Substitutions in a nanobody designed against a Halomonadaceae lipocalin-like protein

The target is a lipocalin-like domain-containing protein from Halomonadaceae, and the sequence used may represent a single domain of it. The site spans several strands rich in aromatic residues, together with neighboring loops and helices. The binder is a 125-residue nanobody (VHH), and numbering runs sequentially along each chain rather than by an antibody scheme. However plausible, all structures and binding effects described here are computed, not measured.

Target sequence: MTTTNATQAITAEALSGHWTLARFVYRWPDGRELAPLGAARGQLIYLTASDDQPGRMAVQVVAAERPPLDPSDEASLVAHFRSGFAYGGRWSLENATVHHDVDIASLAFWQGARLSRAVTLENGRLRLSTDEPSPQLPEGGYTTVLEWRR

Starting nanobody: EVQLVESGGGLVQPGGSLRLSCAASGFTSSNNDMYWVRQAPGKGLEWVSEIDLDTGETKYPQSVRGRFTISRDNAKNTLYLQMNSLRPEDTAVYYCAKIVFIDGNPLQGDLREVRGQGTLVTVSS

In silico complex, binder last:
Amino acid sequence: MTTTNATQAITAEALSGHWTLARFVYRWPDGRELAPLGAARGQLIYLTASDDQPGRMAVQVVAAERPPLDPSDEASLVAHFRSGFAYGGRWSLENATVHHDVDIASLAFWQGARLSRAVTLENGRLRLSTDEPSPQLPEGGYTTVLEWRR
Amino acid sequence: EVQLVESGGGLVQPGGSLRLSCAASGFTSSNNDMYWVRQAPGKGLEWVSEIDLDTGETKYPQSVRGRFTISRDNAKNTLYLQMNSLRPEDTAVYYCAKIVFIDGNPLQGDLREVRGQGTLVTVSS
């Protein structure tokens, strides 16, 4: 069997299946990175469309070490809330951009939204990324990057 | 509240070595990345090292790779920057830094950089 391990075509078939989170960082143009969840764990599932149904996706990501949840301590609630996320919905590809049309999310703000990501696929690694504003930093923004493996 | 205090700066000749220290306290964030950044006279900030405190992974820009080493002492909550083969262009105020969440969610964090007051390194003949 011939293995193709350079750049692969970005198709629904190539993305379909189960992916394990390898890396989750914010990245700045100067090369700095920040892992917002530290040693995060996660999975991403893409199911291809069937005859009558659009393709479905689901994603779950959490920090490997989540702060203890103490309902009487607001700081602990906020820290726990910020230690993960999950959502799912429909997905589609447009060139090298994947769109996630969110149905169900751990953050209600995302429900009904389209979350779009730039896609690269090389050597069995799937990278999903997007630029985010950050008005408190001098550069005004960073790129959120999630890398996935099988 | 995150507080960072740098020390260990001084005057050193080209080719010399110096180790900087950063005492860190007040962490309430789940992220554990820390940085050394520097500001040379009349220049902007330039990061010179990064460490992921959870995994120990380190990263350097090309300008210092092979000469600078970031490390930590887990028992003392202290960050170090070992600087070897120093050059006059390494002259700068050096800061340790941490980026913390102000608000938002893990995908779309609103962030702030925290730095100490810095420590001056002068590399001169």

In the starting model, the nanobody's CDR1 and CDR2 loops and framework Trp47 meet the target from Asp30 to Ala35, while CDR3 lies against aromatic target residues including Phe24, Tyr26, Phe85 and Trp110. Each variant is made from and compared with the reference, the best design so far, which is initially the starting nanobody. All substitutions are in the binder.

(1) Glu113Ile, in CDR3, is predicted to be strongly deleterious. Glu113 forms a salt bridge with target Arg32, which an uncharged isoleucine cannot do. The variant cannot be placed reliably on the target, so the lost charge pair is an inferred cause.

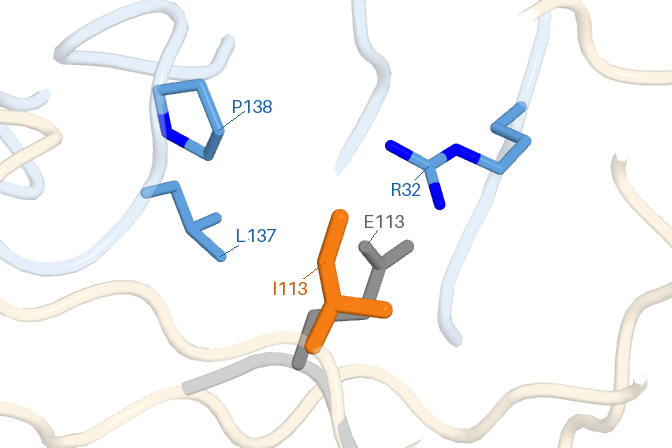
Glu113Ile overlaid on the reference pose, with the old side chain in gray, the new one in orange, and target Arg32, Leu137 and Pro138 in blue. Dashes in these pictures mark polar contacts in a single prediction; the discussion ignores those that don't recur across predictions.

(2) Glu113Asp, at the same position, scores far below the reference. Aspartate keeps the negative charge but is one methylene shorter, and no dependable complex emerges. Together with variant 1, this suggests that pairing with target Arg32 takes both charge and reach.

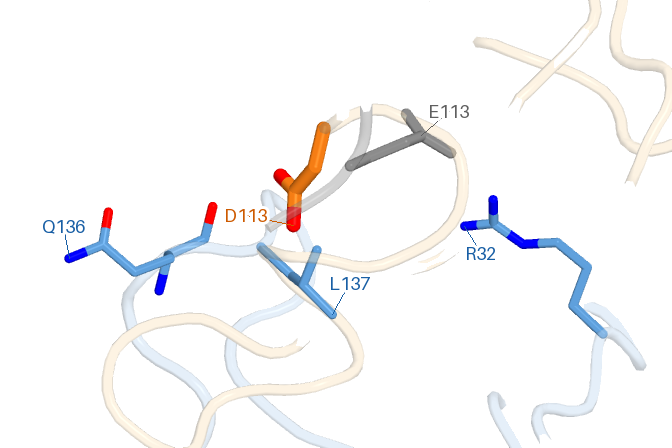
Glu113Asp overlaid on the reference pose, near target Arg32, Gln136 and Leu137.

(3) In CDR2, Glu57Asp is computed to be highly unfavorable. Glu57 has no persistent contact with the target, yet shortening it leaves the binding mode uncertain. The contacts do not explain this result.

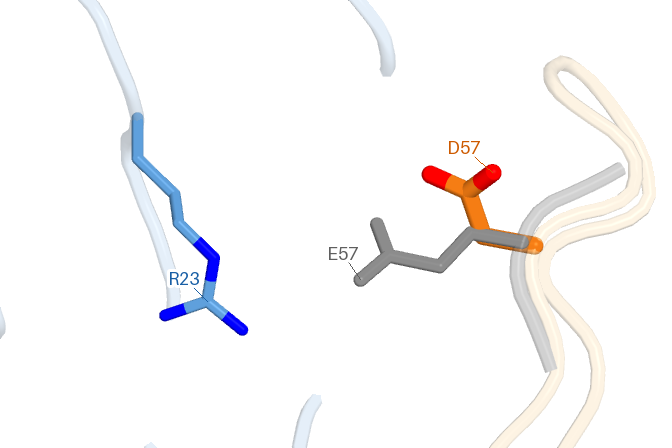
Glu57Asp, shown with target Arg23.

(4) Ser30Met, in CDR1, is predicted to boost binding. Serine only grazes target Pro36, whereas methionine rests against target Leu37, Pro67 and Ser83; binder Ile99 also gains contact with target Leu137. The long, flexible side chain probably covers a largely nonpolar patch beyond the reach of serine. This variant becomes the reference.

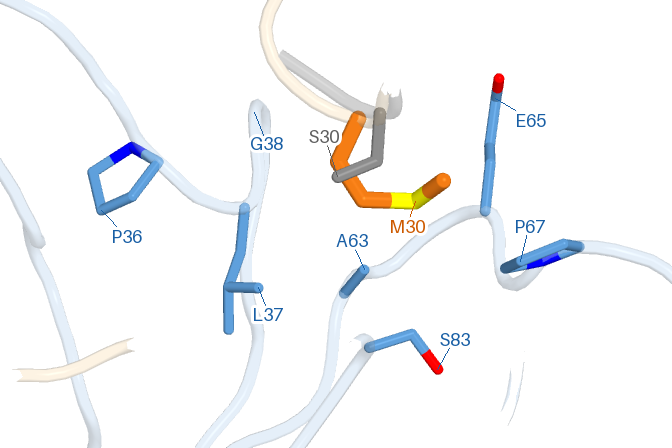
Ser30Met among target Pro36, Leu37, Pro67 and Ser83.

(5) The CDR3 substitution Gln108Tyr is predicted to diminish binding. Glutamine lies against target Glu132, while tyrosine contacts target Leu107 and Phe109 instead. Nearby, binder Asn105 shifts from target Leu107 to Arg82, and binder Asp103 trades its salt bridge with that arginine for a backbone hydrogen bond. Binder Phe101 gains target Leu34, and binder Ile99 loses target Leu137. The ring seems to be accommodated through a loop rearrangement that costs more than it returns.

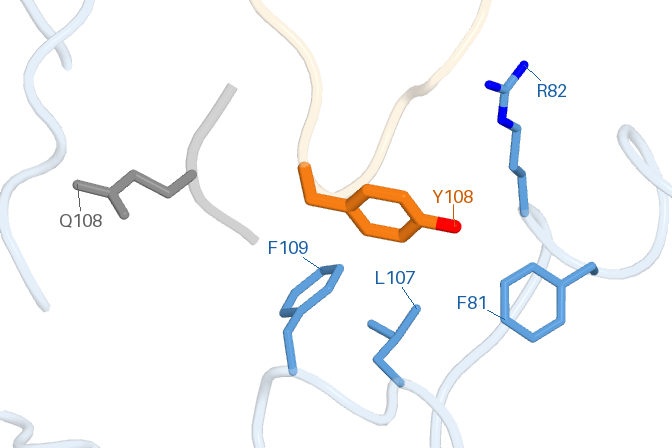
Gln108Tyr, with the reference binder overlaid on the new pose, near target Arg82, Leu107 and Phe109.

(6) Glu50Tyr in CDR2, combined with Gln108Lys and Glu113Met in CDR3, scores below the reference. Tyr50 loses the glutamate's hydrogen bond to the backbone of target Glu33, and Lys108 keeps the contact with target Glu132. Met113 meets target Pro138 in place of Leu137 and gives up the salt bridge to target Arg32. Binder Asp103, Asn105 and Pro106 also lose contacts. The missing polar interactions are a plausible cause, but the substitutions cannot be judged separately.

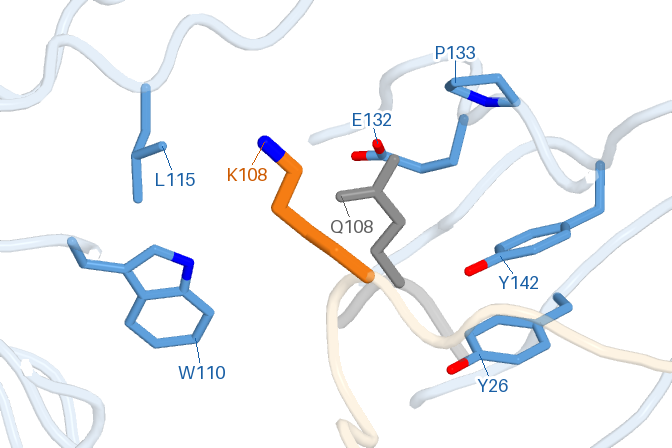
Gln108Lys, shown with target Trp110, Leu115, Glu132 and Tyr142.

(7) Asn31Trp, in CDR1, is predicted to destabilize the complex. Packing at this position moves from target Leu34 to Pro36. Binder Asp33 and Lys59 lose their hydrogen bonds to the backbone of target Ala35 and Gly31, respectively, and Lys59 comes close to the similarly charged target Arg23. The bulky indole may push the binder out of register with this stretch of backbone.

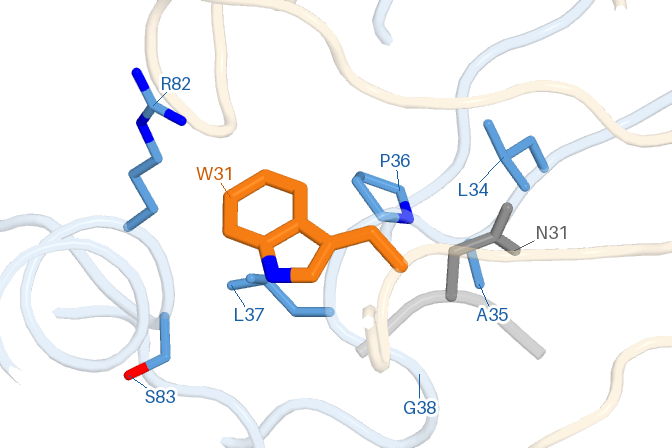
Asn31Trp beside target Leu34, Ala35, Pro36 and Leu37.

(8) Ser29Phe and Asp33Leu in CDR1, with Ile102Pro in CDR3, are together computed to be very unfavorable. In the reference, Ser29 has no stable partner and Ile102 only brushes target Arg82, but Asp33 contacts target Leu34 and hydrogen-bonds to the backbone of target Ala35. That makes position 33 the leading suspect, although the variant has no trustworthy model and isolates nothing.

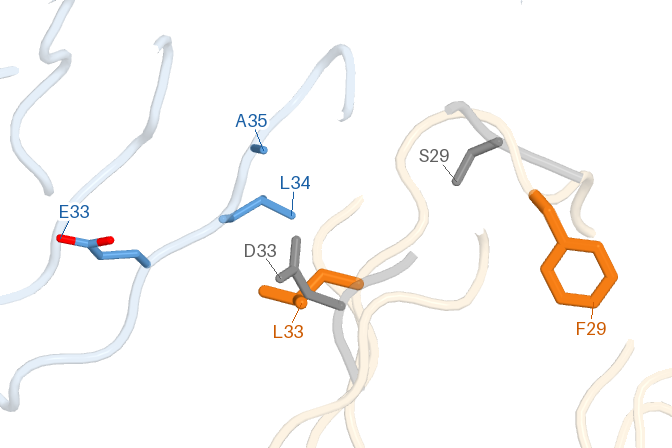
Asp33Leu and Ser29Phe, shown with target Glu33, Leu34 and Ala35.

(9) Pro106Lys, in CDR3, is predicted to diminish binding sharply. Proline sits against target Phe24, Leu37 and Phe85, with its backbone hydrogen-bonded to target Tyr26. The lysine variant finds no well-defined placement, presumably because this hydrophobic surface offers little compensation for burying a charge.

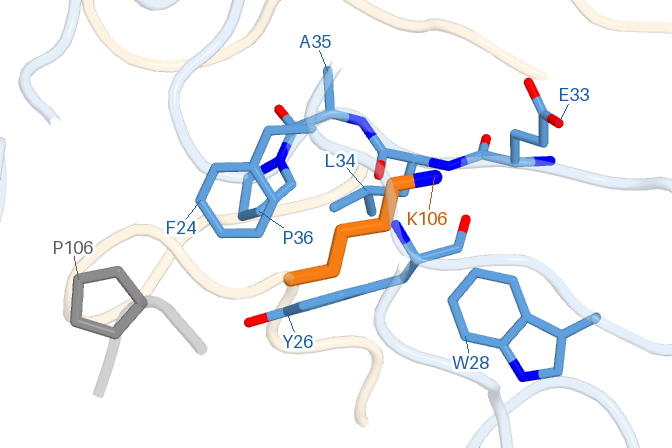
Pro106Lys overlaid on the reference pose, near target Phe24, Tyr26 and Pro36.

(10) Leu111Ser, also in CDR3, scores far below the reference. Leucine nestles among target Tyr26, Trp28 and Tyr142. A small, polar serine is unlikely to cover these aromatic rings, which may be why the variant yields no convincing complex.

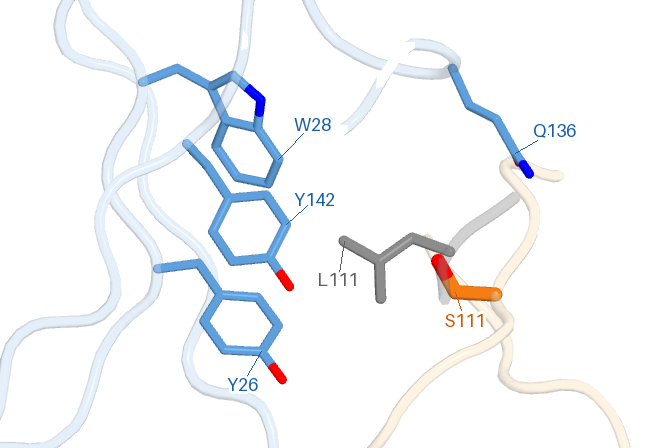
Leu111Ser overlaid on the reference pose, among target Tyr26, Trp28, Gln136 and Tyr142.

(11) The combination of Met30Ser and Asp33Leu in CDR1 with Leu111Pro in CDR3 is predicted to be severely deleterious. It removes the methionine packing of variant 4, the aspartate that bonds to target Ala35, and the leucine that covers target Tyr26, Trp28 and Tyr142. Proline may also distort the loop. The binding geometry is unresolved, as is each substitution's share of the loss.

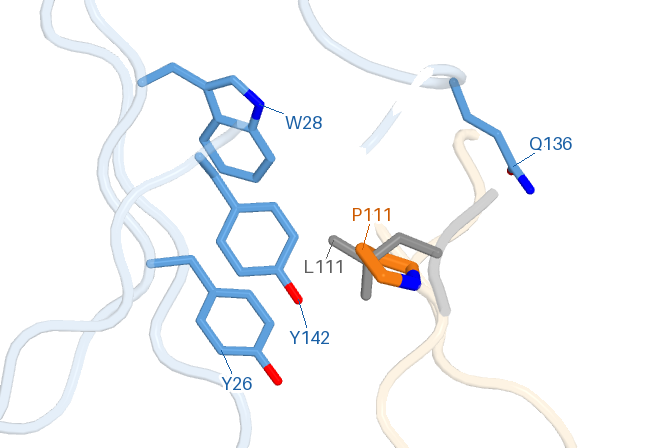
Leu111Pro overlaid on the reference pose, among target Tyr26, Trp28, Gln136 and Tyr142.

(12) Phe101Gln, Asn105Met and Leu111Thr, all in CDR3, are predicted to destabilize the complex greatly. In the reference, Phe101 makes marginal contact with target Tyr26, and Asn105 lies against target Leu107 and Trp110. No reliable structure shows the new contacts. Losing Leu111 could be enough, judging by variant 10, but the other substitutions may contribute.

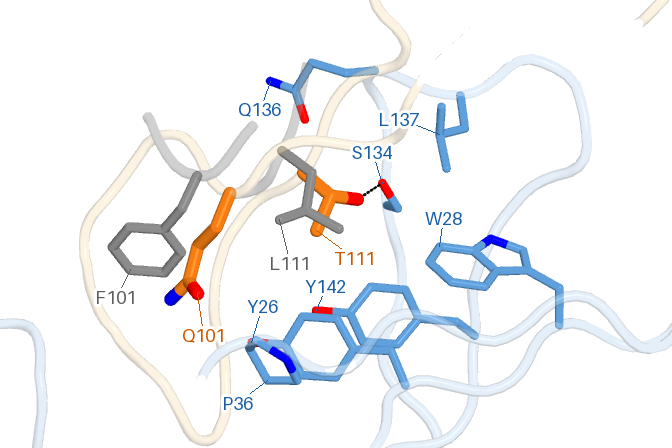
Leu111Thr and Phe101Gln, shown with target Tyr26, Trp28, Pro36 and Tyr142.

(13) Asp33Leu alone, in CDR1, is computed to be strongly unfavorable. Leucine resembles aspartate in shape, but its side chain cannot hydrogen-bond to the backbone of target Ala35, a likely reason the nanobody no longer settles in a clear orientation. This substitution could by itself account for the outcomes of variants 8 and 11, though their other changes are not necessarily harmless.

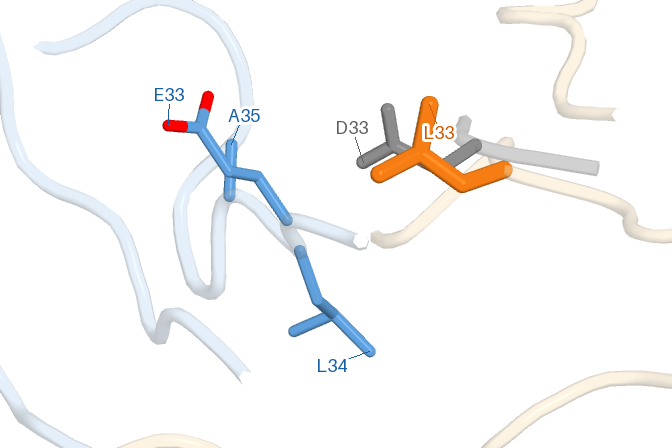
Asp33Leu beside target Glu33, Leu34 and Ala35.

(14) Asp110Arg, a charge reversal in CDR3, is predicted to be beneficial. Aspartate skims target Gln136, and arginine makes similarly faint contact with target Ser134 and Gln136. Meanwhile, binder Ile99 loses target Leu137, and binder Asp103 loses its salt bridge to target Arg82. These contacts do not account for the gain, though a positive charge may suit a target that is acidic overall. The variant, carrying Met30 and Arg110, becomes the reference.

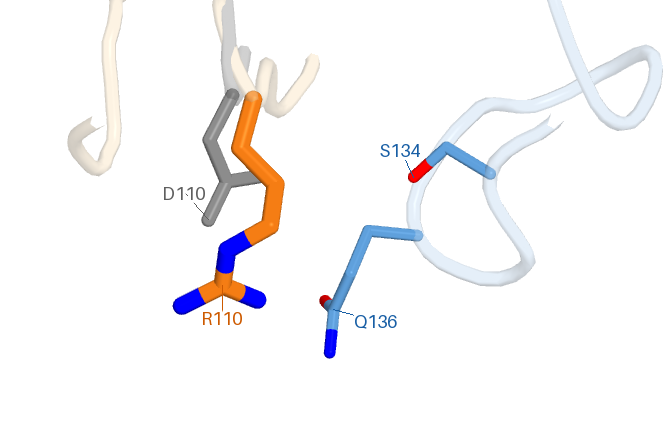
Asp110Arg near target Ser134 and Gln136.

(15) Asp52Asn in CDR2, together with Phe101Glu and Gly104Trp in CDR3, scores above the reference. Asn52 comes into light contact with target Ala35, and Glu101 gives up the phenylalanine's packing against target Tyr26 and Pro36. Trp104 lies against target Arg82, which glycine scarcely reaches. Elsewhere, binder Pro106 exchanges target Leu37 for Trp110, binder Asn105 loses target Leu107, and binder Gly109 loses its backbone hydrogen bond to target Tyr26. Tryptophan often pairs well with arginine and may outweigh these losses, but its effect is not isolated. All three substitutions pass into the reference.

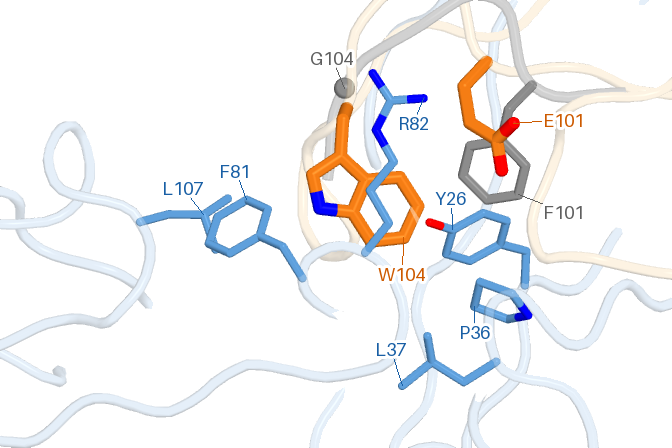
Gly104Trp and Phe101Glu, shown with target Tyr26, Pro36, Phe81 and Arg82.

(16) Arg112Ser, in CDR3, is predicted to diminish binding. Both side chains make only glancing contact with target Gln136 and Leu137, and binder Pro106 gains contact with target Leu107, so the interface offers no clear explanation. Removing a positive charge may matter, which would be consistent with variant 14.

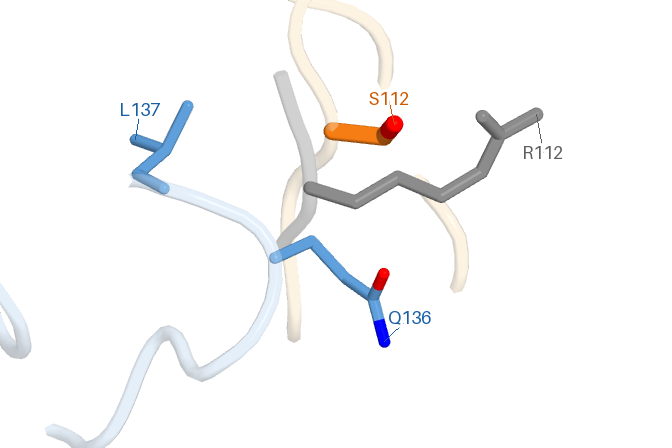
Arg112Ser near target Gln136 and Leu137.

(17) Pro106Ile, in CDR3, is predicted to be roughly neutral. Isoleucine retains the packing against target Phe24, Phe85 and Trp110 and the backbone hydrogen bond to target Tyr26. It also reaches target Pro36 and Leu37, without evident benefit. Set beside the lysine of variant 9, this suggests that nonpolar character matters more here than the proline ring. The reference keeps Pro106.

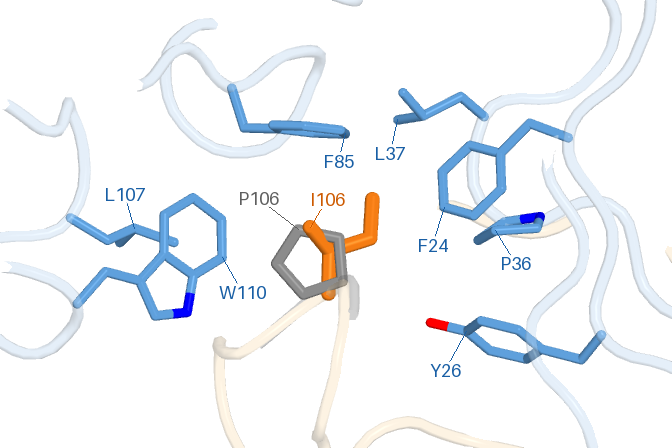
Pro106Ile among target Phe24, Tyr26, Pro36, Leu37, Phe85 and Trp110.

(18) Asp33Val, in CDR1, scores far below the reference. Valine still contacts target Leu34 but loses the hydrogen bond to the backbone of target Ala35. Binder Asn31, Glu50 and Gln108 also lose packing against target Pro36, Glu33 and Glu132, respectively. As with leucine, nonpolar contact appears unable to replace a polar anchor that may hold the surrounding interface in position.

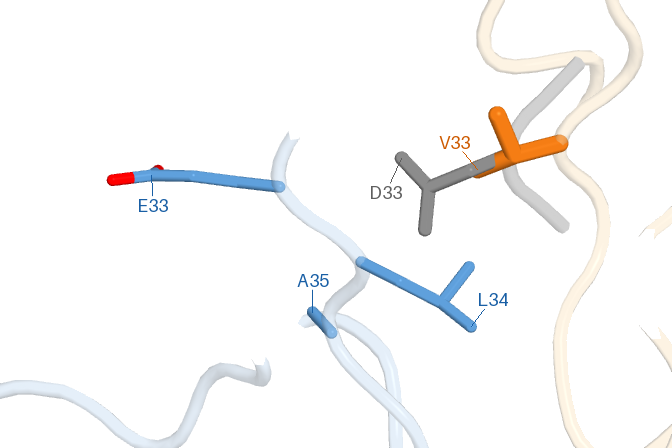
Asp33Val beside target Glu33, Leu34 and Ala35.

The best design overall is variant 15, which carries Ser30Met, Asp52Asn, Phe101Glu, Gly104Trp and Asp110Arg. It scores far above the starting nanobody, and its interface is predicted with confidence.

Final nanobody: EVQLVESGGGLVQPGGSLRLSCAASGFTSMNNDMYWVRQAPGKGLEWVSEINLDTGETKYPQSVRGRFTISRDNAKNTLYLQMNSLRPEDTAVYYCAKIVEIDWNPLQGRLREVRGQGTLVTVSS

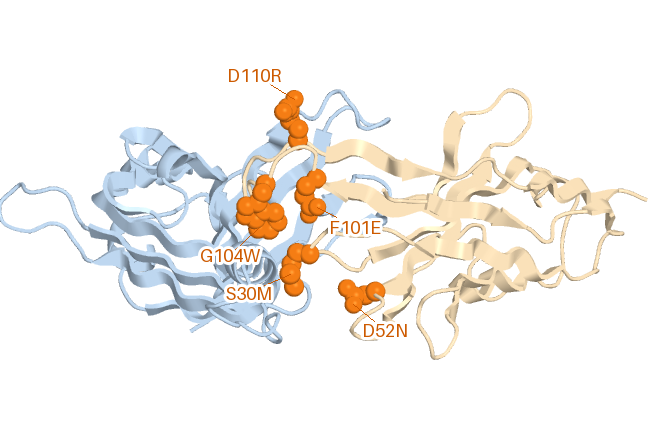
The final complex, with the target in pale blue, the binder in pale orange, and side chains that differ from the start as orange spheres.

Against this target, the predictions favor a binder that combines precise polar anchors with nonpolar cover of the aromatic surface. The best-supported anchors are aspartate at binder position 33, bonded to the backbone of target Ala35, and glutamate at 113, long enough to pair with target Arg32. Binder Tyr35, Glu50 and Lys59 add hydrogen bonds to the same stretch of backbone, although none is varied alone. On the aromatic surface, the models favor leucine at 111, against target Tyr26 and Tyr142, and proline or isoleucine at 106, which joins binder Leu107 against target Phe24, Phe85 and Trp110.

Around this core, the predictions favor methionine at binder position 30, arginine at 110 and 112, and Asn52, Glu101 and Trp104 as a set. They disfavor aliphatic residues at 33, a shorter or uncharged side chain at 113, lysine at 106, a small polar residue at 111, large aromatics at 31 and 108, and, for reasons the contacts leave open, aspartate at 57.